Researcher: The target is a DUF4236 domain-containing protein from Brevibacillus.

Target sequence: MSKFSFTGSFSYRSAGKKFLLFVPKGVGGTFAISNNSRRSFVLILDGIKEFSVKPYSIARIGIASPGFPTRISIQTRGAARGSFIYQQNQQK

Starting minibinder sequence: SLMIRRARRRILRLVRRAEITEFEIAMAFLRLHARVFREVPDGDERDRQMQEVFRFYLEVFAAFDRVERRRAGLPPQ

The predicted pose of the binder on its target:
Amino acid sequence: MSKFSFTGSFSYRSAGKKFLLFVPKGVGGTFAISNNSRRSFVLILDGIKEFSVKPYSIARIGIASPGFPTRISIQTRGAARGSFIYQQNQQK
Amino acid sequence: SLMIRRARRRILRLVRRAEITEFEIAMAFLRLHARVFREVPDGDERDRQMQEVFRFYLEVFAAFDRVERRRAGLPPQ
């Protein structure tokens, strides 16, 4: 079935909530993010969960978005660098 | 942004004419994400444009829902 993926990189200089992407309603997939910096940041799935991502570490999560879009952000404590990949793996 | 405004006009036209499915809308927005990340420099401006894409998605989905309710014979919002 149709597969979609894309990668993004980021290099933020300030603390704050930074919006990375949203996964539309009804589309599933996987999201992986790499923290390539010395400060931890929090990976936020708005209204659902938060995950601490340690320095120089990777977090991987599954996304379902069953009734509403899933917004994916990070909460930074200062400068933060890294990359992510989203892979859509819906069978429809 | 010009890329987002052009996408908005195109997608809303298809939605209003009932020429696009929910899955096709979702894929269009995923591709718009990728384009913003490729073409907009990292930083606050990219964050602002990502917020704009999300607001446009919500607008498009509301329009899609209204069209689908009308085609099913349900009352408007």
């Amino acid at each position: 079935m149709s597969k979609f993926s894309f990668t993004g990189s980021f290099s933020y200089r300030s603390a704050g909530k930074k919006f990375l992407l949203f996964v539309p309603k009804g589309v599933g997939g996987t999201f992986a993010i790499s923290n390539n910096s010395r400060r931890s940041f929090v990976l936020i799935l708005d209204g659902i969960k938060e995950f601490s991502v340690k320095p120089y570490s990777i977090a991987r999560i599954g996304i379902a978005s069953p009734g509403f879009p899933t917004r994916i952000s990070i909460q930074t404590r200062g400068a933060a660098r890294g990359s992510f990949i989203y892979q859509q793996n819906q069978q429809k | 942004s010009l890329m987002i405004r052009r996408a908005r006009r195109r997608i809303l036209r298809l939605v209003r004419r009932a020429e696009i499915t929910e899955f096709e809308i979702a894929m269009a927005f995923l591709r718009l994400h990728a384009r913003v990340f490729r073409e907009v420099p990292d930083g606050d401006e990219r964050d602002r444009q990502m917020q704009e894409v999300f607001r446009f998605y919500l607008e498009v989905f509301a329009a899609f829902d209204r069209v689908e309710r009308r085609r099913a014979g349900l009352p408007p919002q």

Modeller: Every structure and outcome here is a computed prediction, and none comes from measurement.

Researcher: Does F37M/Y57F make this a better or a worse binder?

Modeller: A far worse one, as predicted. In the starting binder, F37 rests against target F6, G8, L20 and F84, while Y57 meets target F22, P24 and P69 and hydrogen-bonds to the K25 backbone. The variant cannot be placed reliably. Losing the ring at 37, the hydroxyl at 57 or both could be responsible.

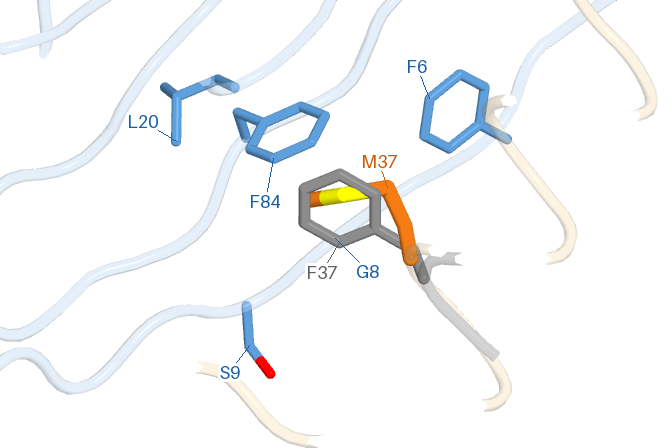
F37M, overlaid on the earlier pose near target F6, G8, L20 and F84, with the old side chain gray, the new one orange and target residues blue. Only one of the repeated predictions is pictured each time, with dashes for its possible hydrogen bonds; only those that persist from model to model count as bonds in the text.

Researcher: Would you classify D47S as affinity-enhancing, affinity-reducing or neutral?

Modeller: Affinity-enhancing in the prediction, so it becomes the baseline. This helix 3 serine keeps the aspartate's hydrogen bond to the target F19 backbone and adds one to Y12, while binder D44 gains a salt bridge with target K18. A smaller, uncharged residue may let this stretch settle more favorably.

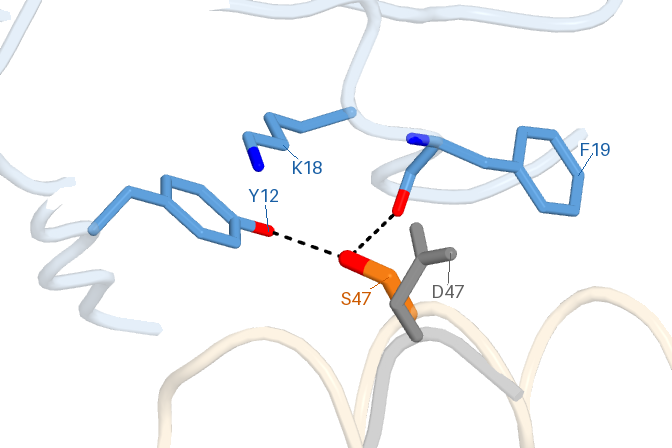
D47S beside target Y12, K18 and F19.

Researcher: Is L30E tolerated without loss of affinity?

Modeller: No, predicted affinity falls sharply. The helix 2 leucine sits among target F4, P24 and Y86, and with glutamate no dependable binding arrangement emerges. Burying a charge in that hydrophobic patch is probably too costly.

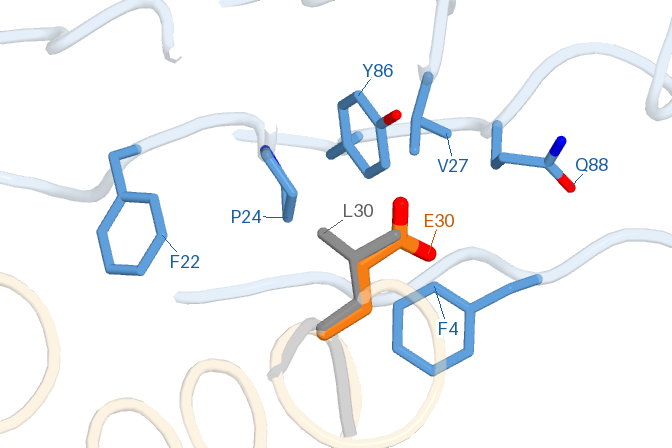
L30E, overlaid on the earlier pose near target F4, P24 and Y86.

Researcher: Is F61Y something I'd regret ordering, binding-wise?

Modeller: Not really; expected binding is about the same. The helix 3 ring still lies against target K25, and its new hydroxyl hydrogen-bonds to that lysine. Competition from water may cancel the benefit. The baseline keeps F61.

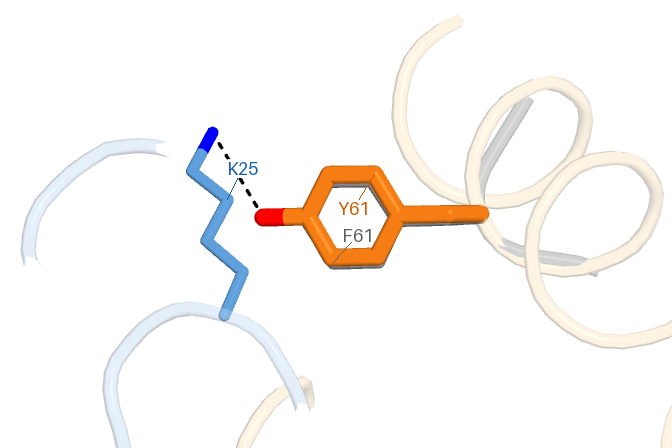
F61Y beside target K25.

Researcher: Could you assess whether H33Y gives a better or a worse binder?

Modeller: A much worse binder, by prediction. H33, on helix 2, touches target F6, L21 and F22 and hydrogen-bonds to the F22 backbone. Tyrosine lies along target F19 through F22, without that bond or the F6 contact. Binder D44 also loses its salt bridge and S47 its hydrogen bonds, suggesting that the larger ring disturbs the fit well beyond its own site.

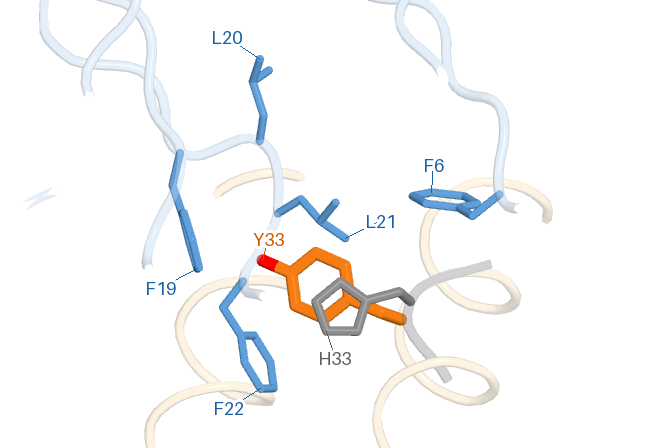
H33Y among target F6, F19, L20, L21 and F22.

Researcher: Is M27Q affinity-enhancing, affinity-reducing or neutral?

Modeller: Neutral, as modelled, and it is not carried forward. This helix 2 position exchanges a nonpolar contact with target F4 for a hydrogen bond to target Q88, apparently an even trade.

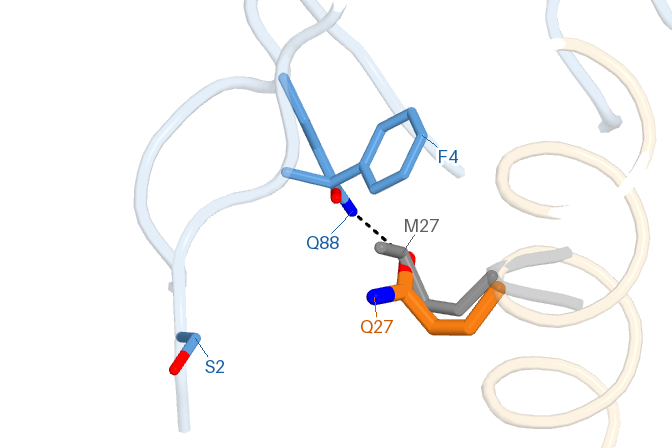
M27Q near target S2, F4 and Q88.

Researcher: Can the binder take F23Y without losing affinity?

Modeller: Yes, with predicted affinity essentially unchanged. On helix 2, phenylalanine touches target Q91, whereas tyrosine reaches target M1 and hydrogen-bonds to Q88. These partners lie near the target's chain ends, where contacts may be worth little. F23 stays.

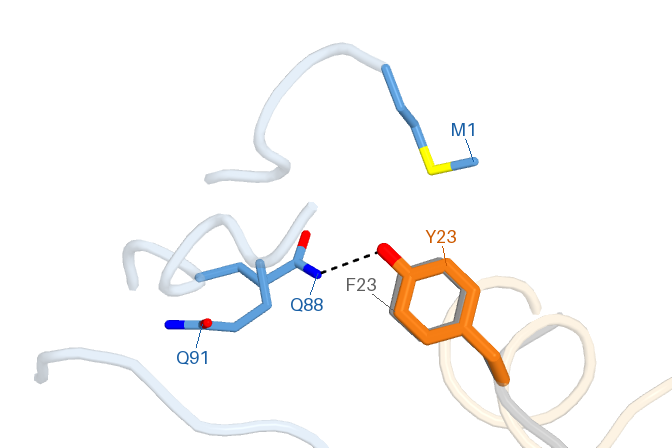
F23Y near target M1, Q88 and Q91.

Researcher: Would I regret ordering F23L/R46L?

Modeller: Not really; computed binding is comparable, and the baseline stands. Binder L23 only grazes target V27, replacing the Q91 contact. On helix 3, L46 brushes target S9 but cannot make arginine's hydrogen bond to its backbone. The bonds from binder D42 to the target S11 backbone and from binder S47 to target Y12 also disappear, so these polar links seem dispensable here.

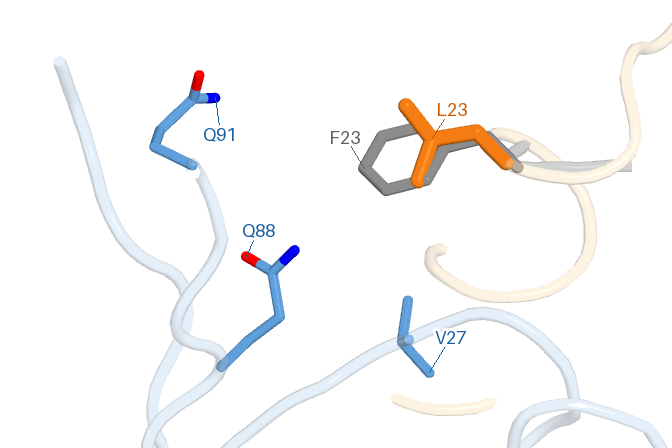
F23L near target V27, Q88 and Q91.

Researcher: Is the binder better or worse with F54W?

Modeller: Neither; it is predicted to stay comparable, so F54 remains. Either helix 3 ring contacts target F19, F22, P69 and R71. The extra bulk finds no new partner, and binder D42 loses its bond to the target S11 backbone.

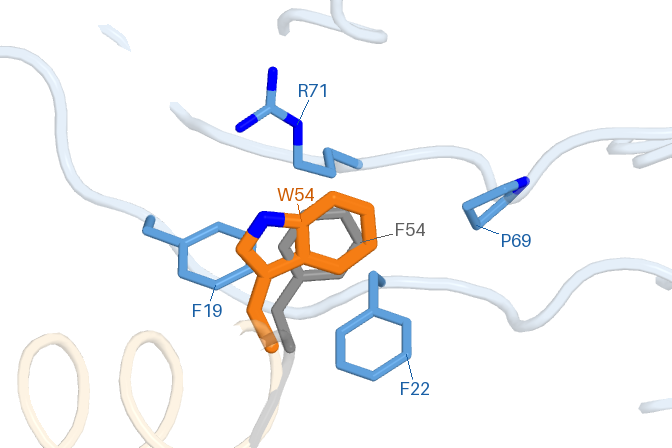
F54W against target F19, F22, P69 and R71.

Researcher: How would you classify the effect of R31K on affinity?

Modeller: Neutral in the prediction, leaving the baseline as it is. Both side chains lean from helix 2 onto target F4, plausibly through the hydrocarbon stretch that arginine and lysine share.

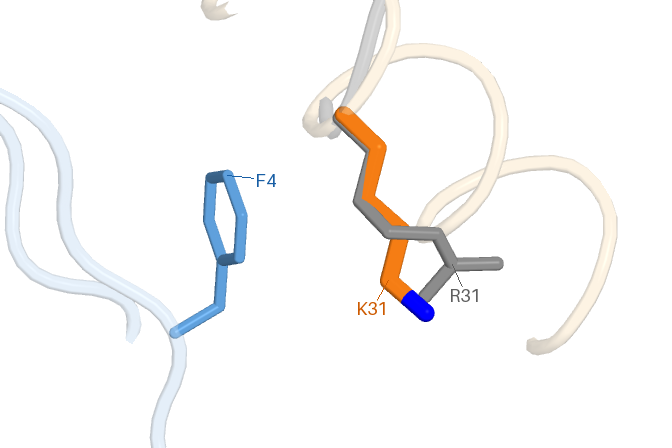
R31K beside target F4.

Researcher: Is H33Q tolerated without loss of affinity?

Modeller: Yes, and predicted affinity even improves, so the baseline now carries H33Q/D47S. Glutamine retains the contacts with target F6 and F22 and the hydrogen bond to the F22 backbone. It gives up target L21, and binder S47 loses its bond to target Y12. The contacts alone don't explain the gain, though a flexible amide might make the backbone bond with less strain.

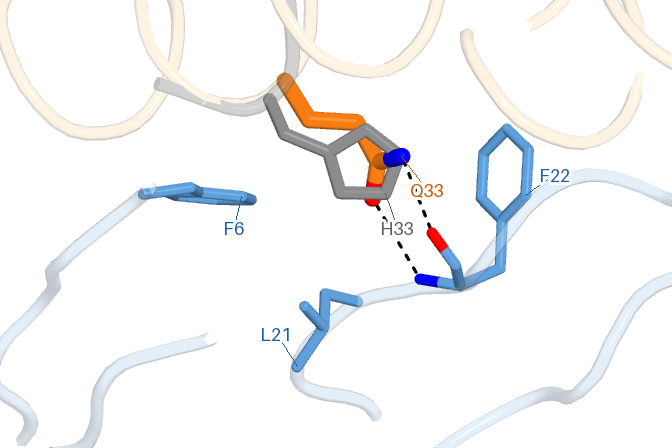
H33Q beside target F6, L21 and F22.

Researcher: Binding-wise, would Q33F be an order to regret?

Modeller: Probably; modelled binding gets worse, and Q33 stays. Phenylalanine touches target F6, L21 and F22, but its ring cannot hydrogen-bond to the F22 backbone. Binder F29 also leaves target F22, while binder A26 picks up target V27. Both phenylalanine and tyrosine lack the backbone bond and fare poorly, which suggests that it matters.

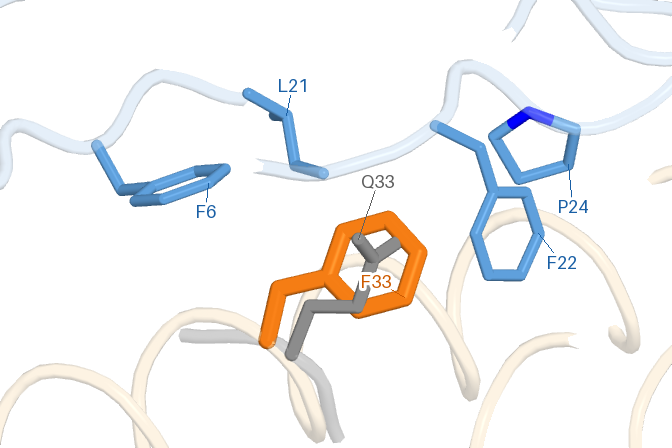
Q33F near target F6, L21, F22 and P24.

Researcher: Does A34I/F37E turn this into a better or a worse binder?

Modeller: Neither; the prediction is comparable, and the pair is not adopted. On helix 2, I34 adds target F4 to alanine's F6 contact. Binder E37 keeps target F6 and G8, loses L20 and F84, and hydrogen-bonds to the S9 backbone. Binder M27 shifts from target F4 to V27, and binder M50 leaves target L21. Gains may offset losses, but at least alongside I34, position 37 can do without a ring.

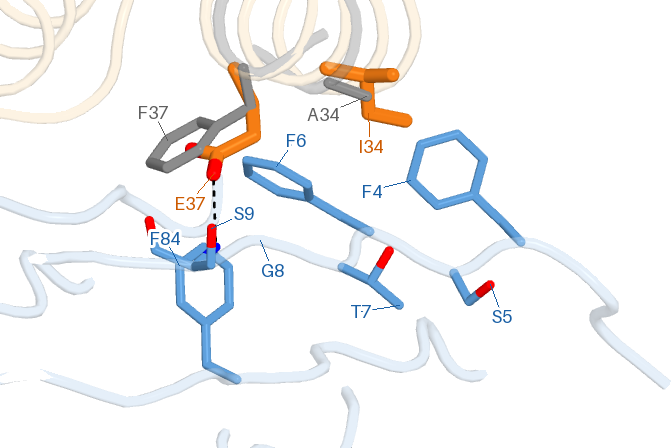
A34I/F37E along target F4 through S9, with F84.

Researcher: Does G43S/F61M enhance affinity, reduce it or leave it alone?

Modeller: It enhances predicted affinity, and both replacements join the baseline. On helix 3, where glycine has no lasting contact, S43 hydrogen-bonds to the target S11 backbone and touches Y12. Binder D44 also meets target Y12, and binder S47 regains its bond to it. Meanwhile, M61 gives up phenylalanine's contact with target K25, and binder D42 and M50 release target F10 and L21, respectively. The network around Y12 is a plausible cause, but neither replacement is tested alone.

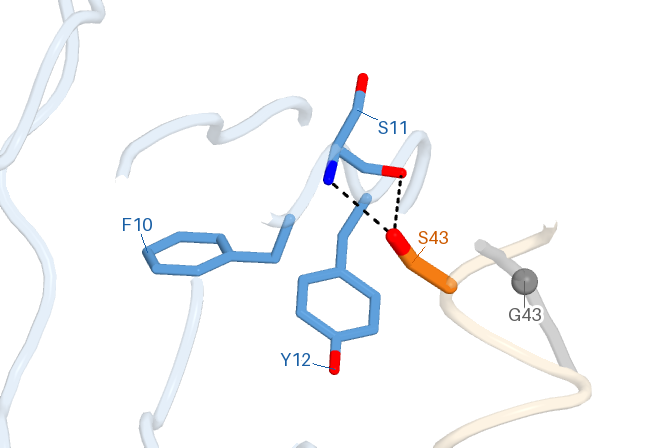
G43S beside target F10, S11 and Y12.

Researcher: Does affinity hold up with F54M?

Modeller: Yes, computed affinity is about level, and the baseline keeps F54. Methionine reaches the same target residues, F19, F22, P69 and R71, and binder M50 recovers target L21. Since tryptophan also serves, hydrophobic bulk seems to matter more than a particular ring.

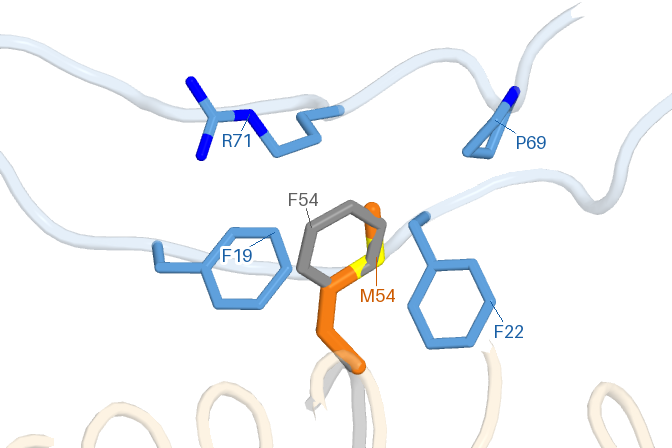
F54M against target F19, F22, P69 and R71.

Researcher: Would I be sorry to have ordered M27V/R46N?

Modeller: Not really; expected binding is similar, though the pair is not kept. The shorter side chains lose the contact from 27 to target F4 and the bond from 46 to the target S9 backbone. Binder D44 and S47 let go of target Y12, while binder F23 gains target Q91 and binder M50 gains target L21. Again, neither M27 nor R46 looks essential.

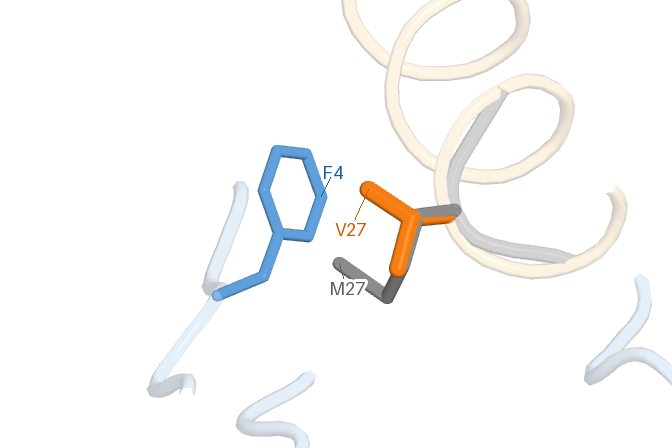
M27V near target F4.

Researcher: On the present baseline, does L30E make a better or a worse binder?

Modeller: A far worse binder, as modelled. The binder adopts a different pose, with E30 against target F19, F22 and R71 instead of leucine's partners F4, P24 and Y86. Even a salt bridge to target R71 does not rescue it. The original patch appears to reject the charge in both backgrounds.

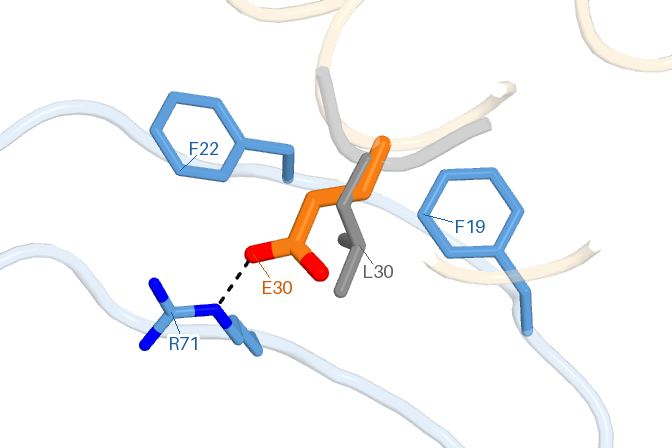
L30E near target F19, F22 and R71, with the old binder overlaid on the new pose.

Researcher: Is F23M enhancing, reducing or neutral for affinity?

Modeller: Neutral, by prediction, so F23 stays. In this baseline the phenylalanine touches target V27; methionine keeps that contact and adds Q91. The position seems to change partners with little consequence.

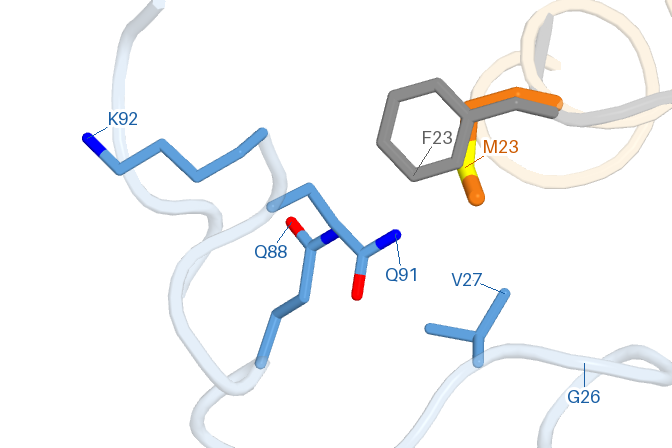
F23M near target V27, Q88 and Q91.

Researcher: Is V53Y tolerated without loss of affinity?

Modeller: Yes, with predicted affinity much the same, and it is not adopted. The helix 3 valine rests against target F22, which tyrosine only skims despite its size, while binder F23 gains target Q91. The larger side chain apparently adds no useful fit.

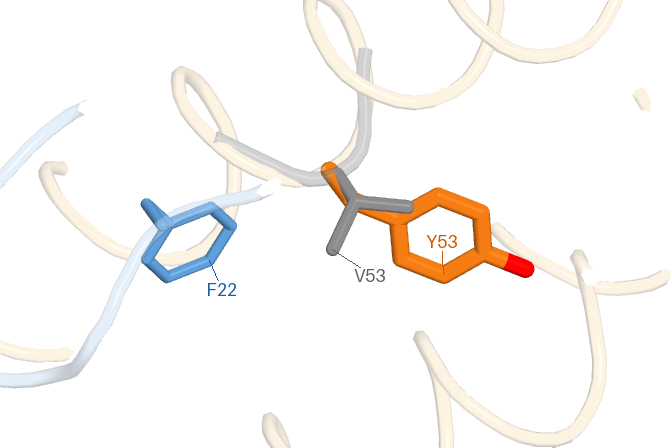
V53Y beside target F22.

Researcher: Which design comes out best overall?

Modeller: The one carrying H33Q/G43S/D47S/F61M. It is predicted to bind far better than the start, with a confidently modelled interface.

Final sequence: SLMIRRARRRILRLVRRAEITEFEIAMAFLRLQARVFREVPDSDERSRQMQEVFRFYLEVMAAFDRVERRRAGLPPQ

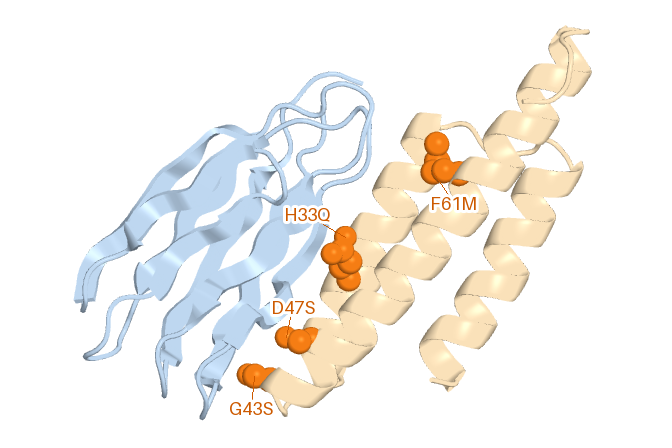
The whole final complex, with the target pale blue, the binder pale orange and the H33Q/G43S/D47S/F61M side chains as orange spheres.

Researcher: What does this target want from a binder?

Modeller: The predictions favor a hydrophobic face over the target's strands, supported by hydrogen bonds to its backbone. On helix 2, binder L30 covers target F4, P24 and Y86, and binder F37 covers the patch around target F6. On helix 3, F54 and Y57 meet target F22 and P69. Position 54 accepts other large hydrophobic residues, while the separate needs of 37 and 57 remain unresolved.

Among the binder's polar positions, they favor glutamine at 33, bonding to the target F22 backbone, and a small, neutral serine at 47, bonding to the target F19 backbone. Serine at 43, near target S11 and Y12, is favored together with M61. Binder positions 23, 27, 31, 46 and 53 accept the replacements tried without clear gain.

The predictions argue against glutamate at 30, phenylalanine or tyrosine at 33, and the combination F37M/Y57F.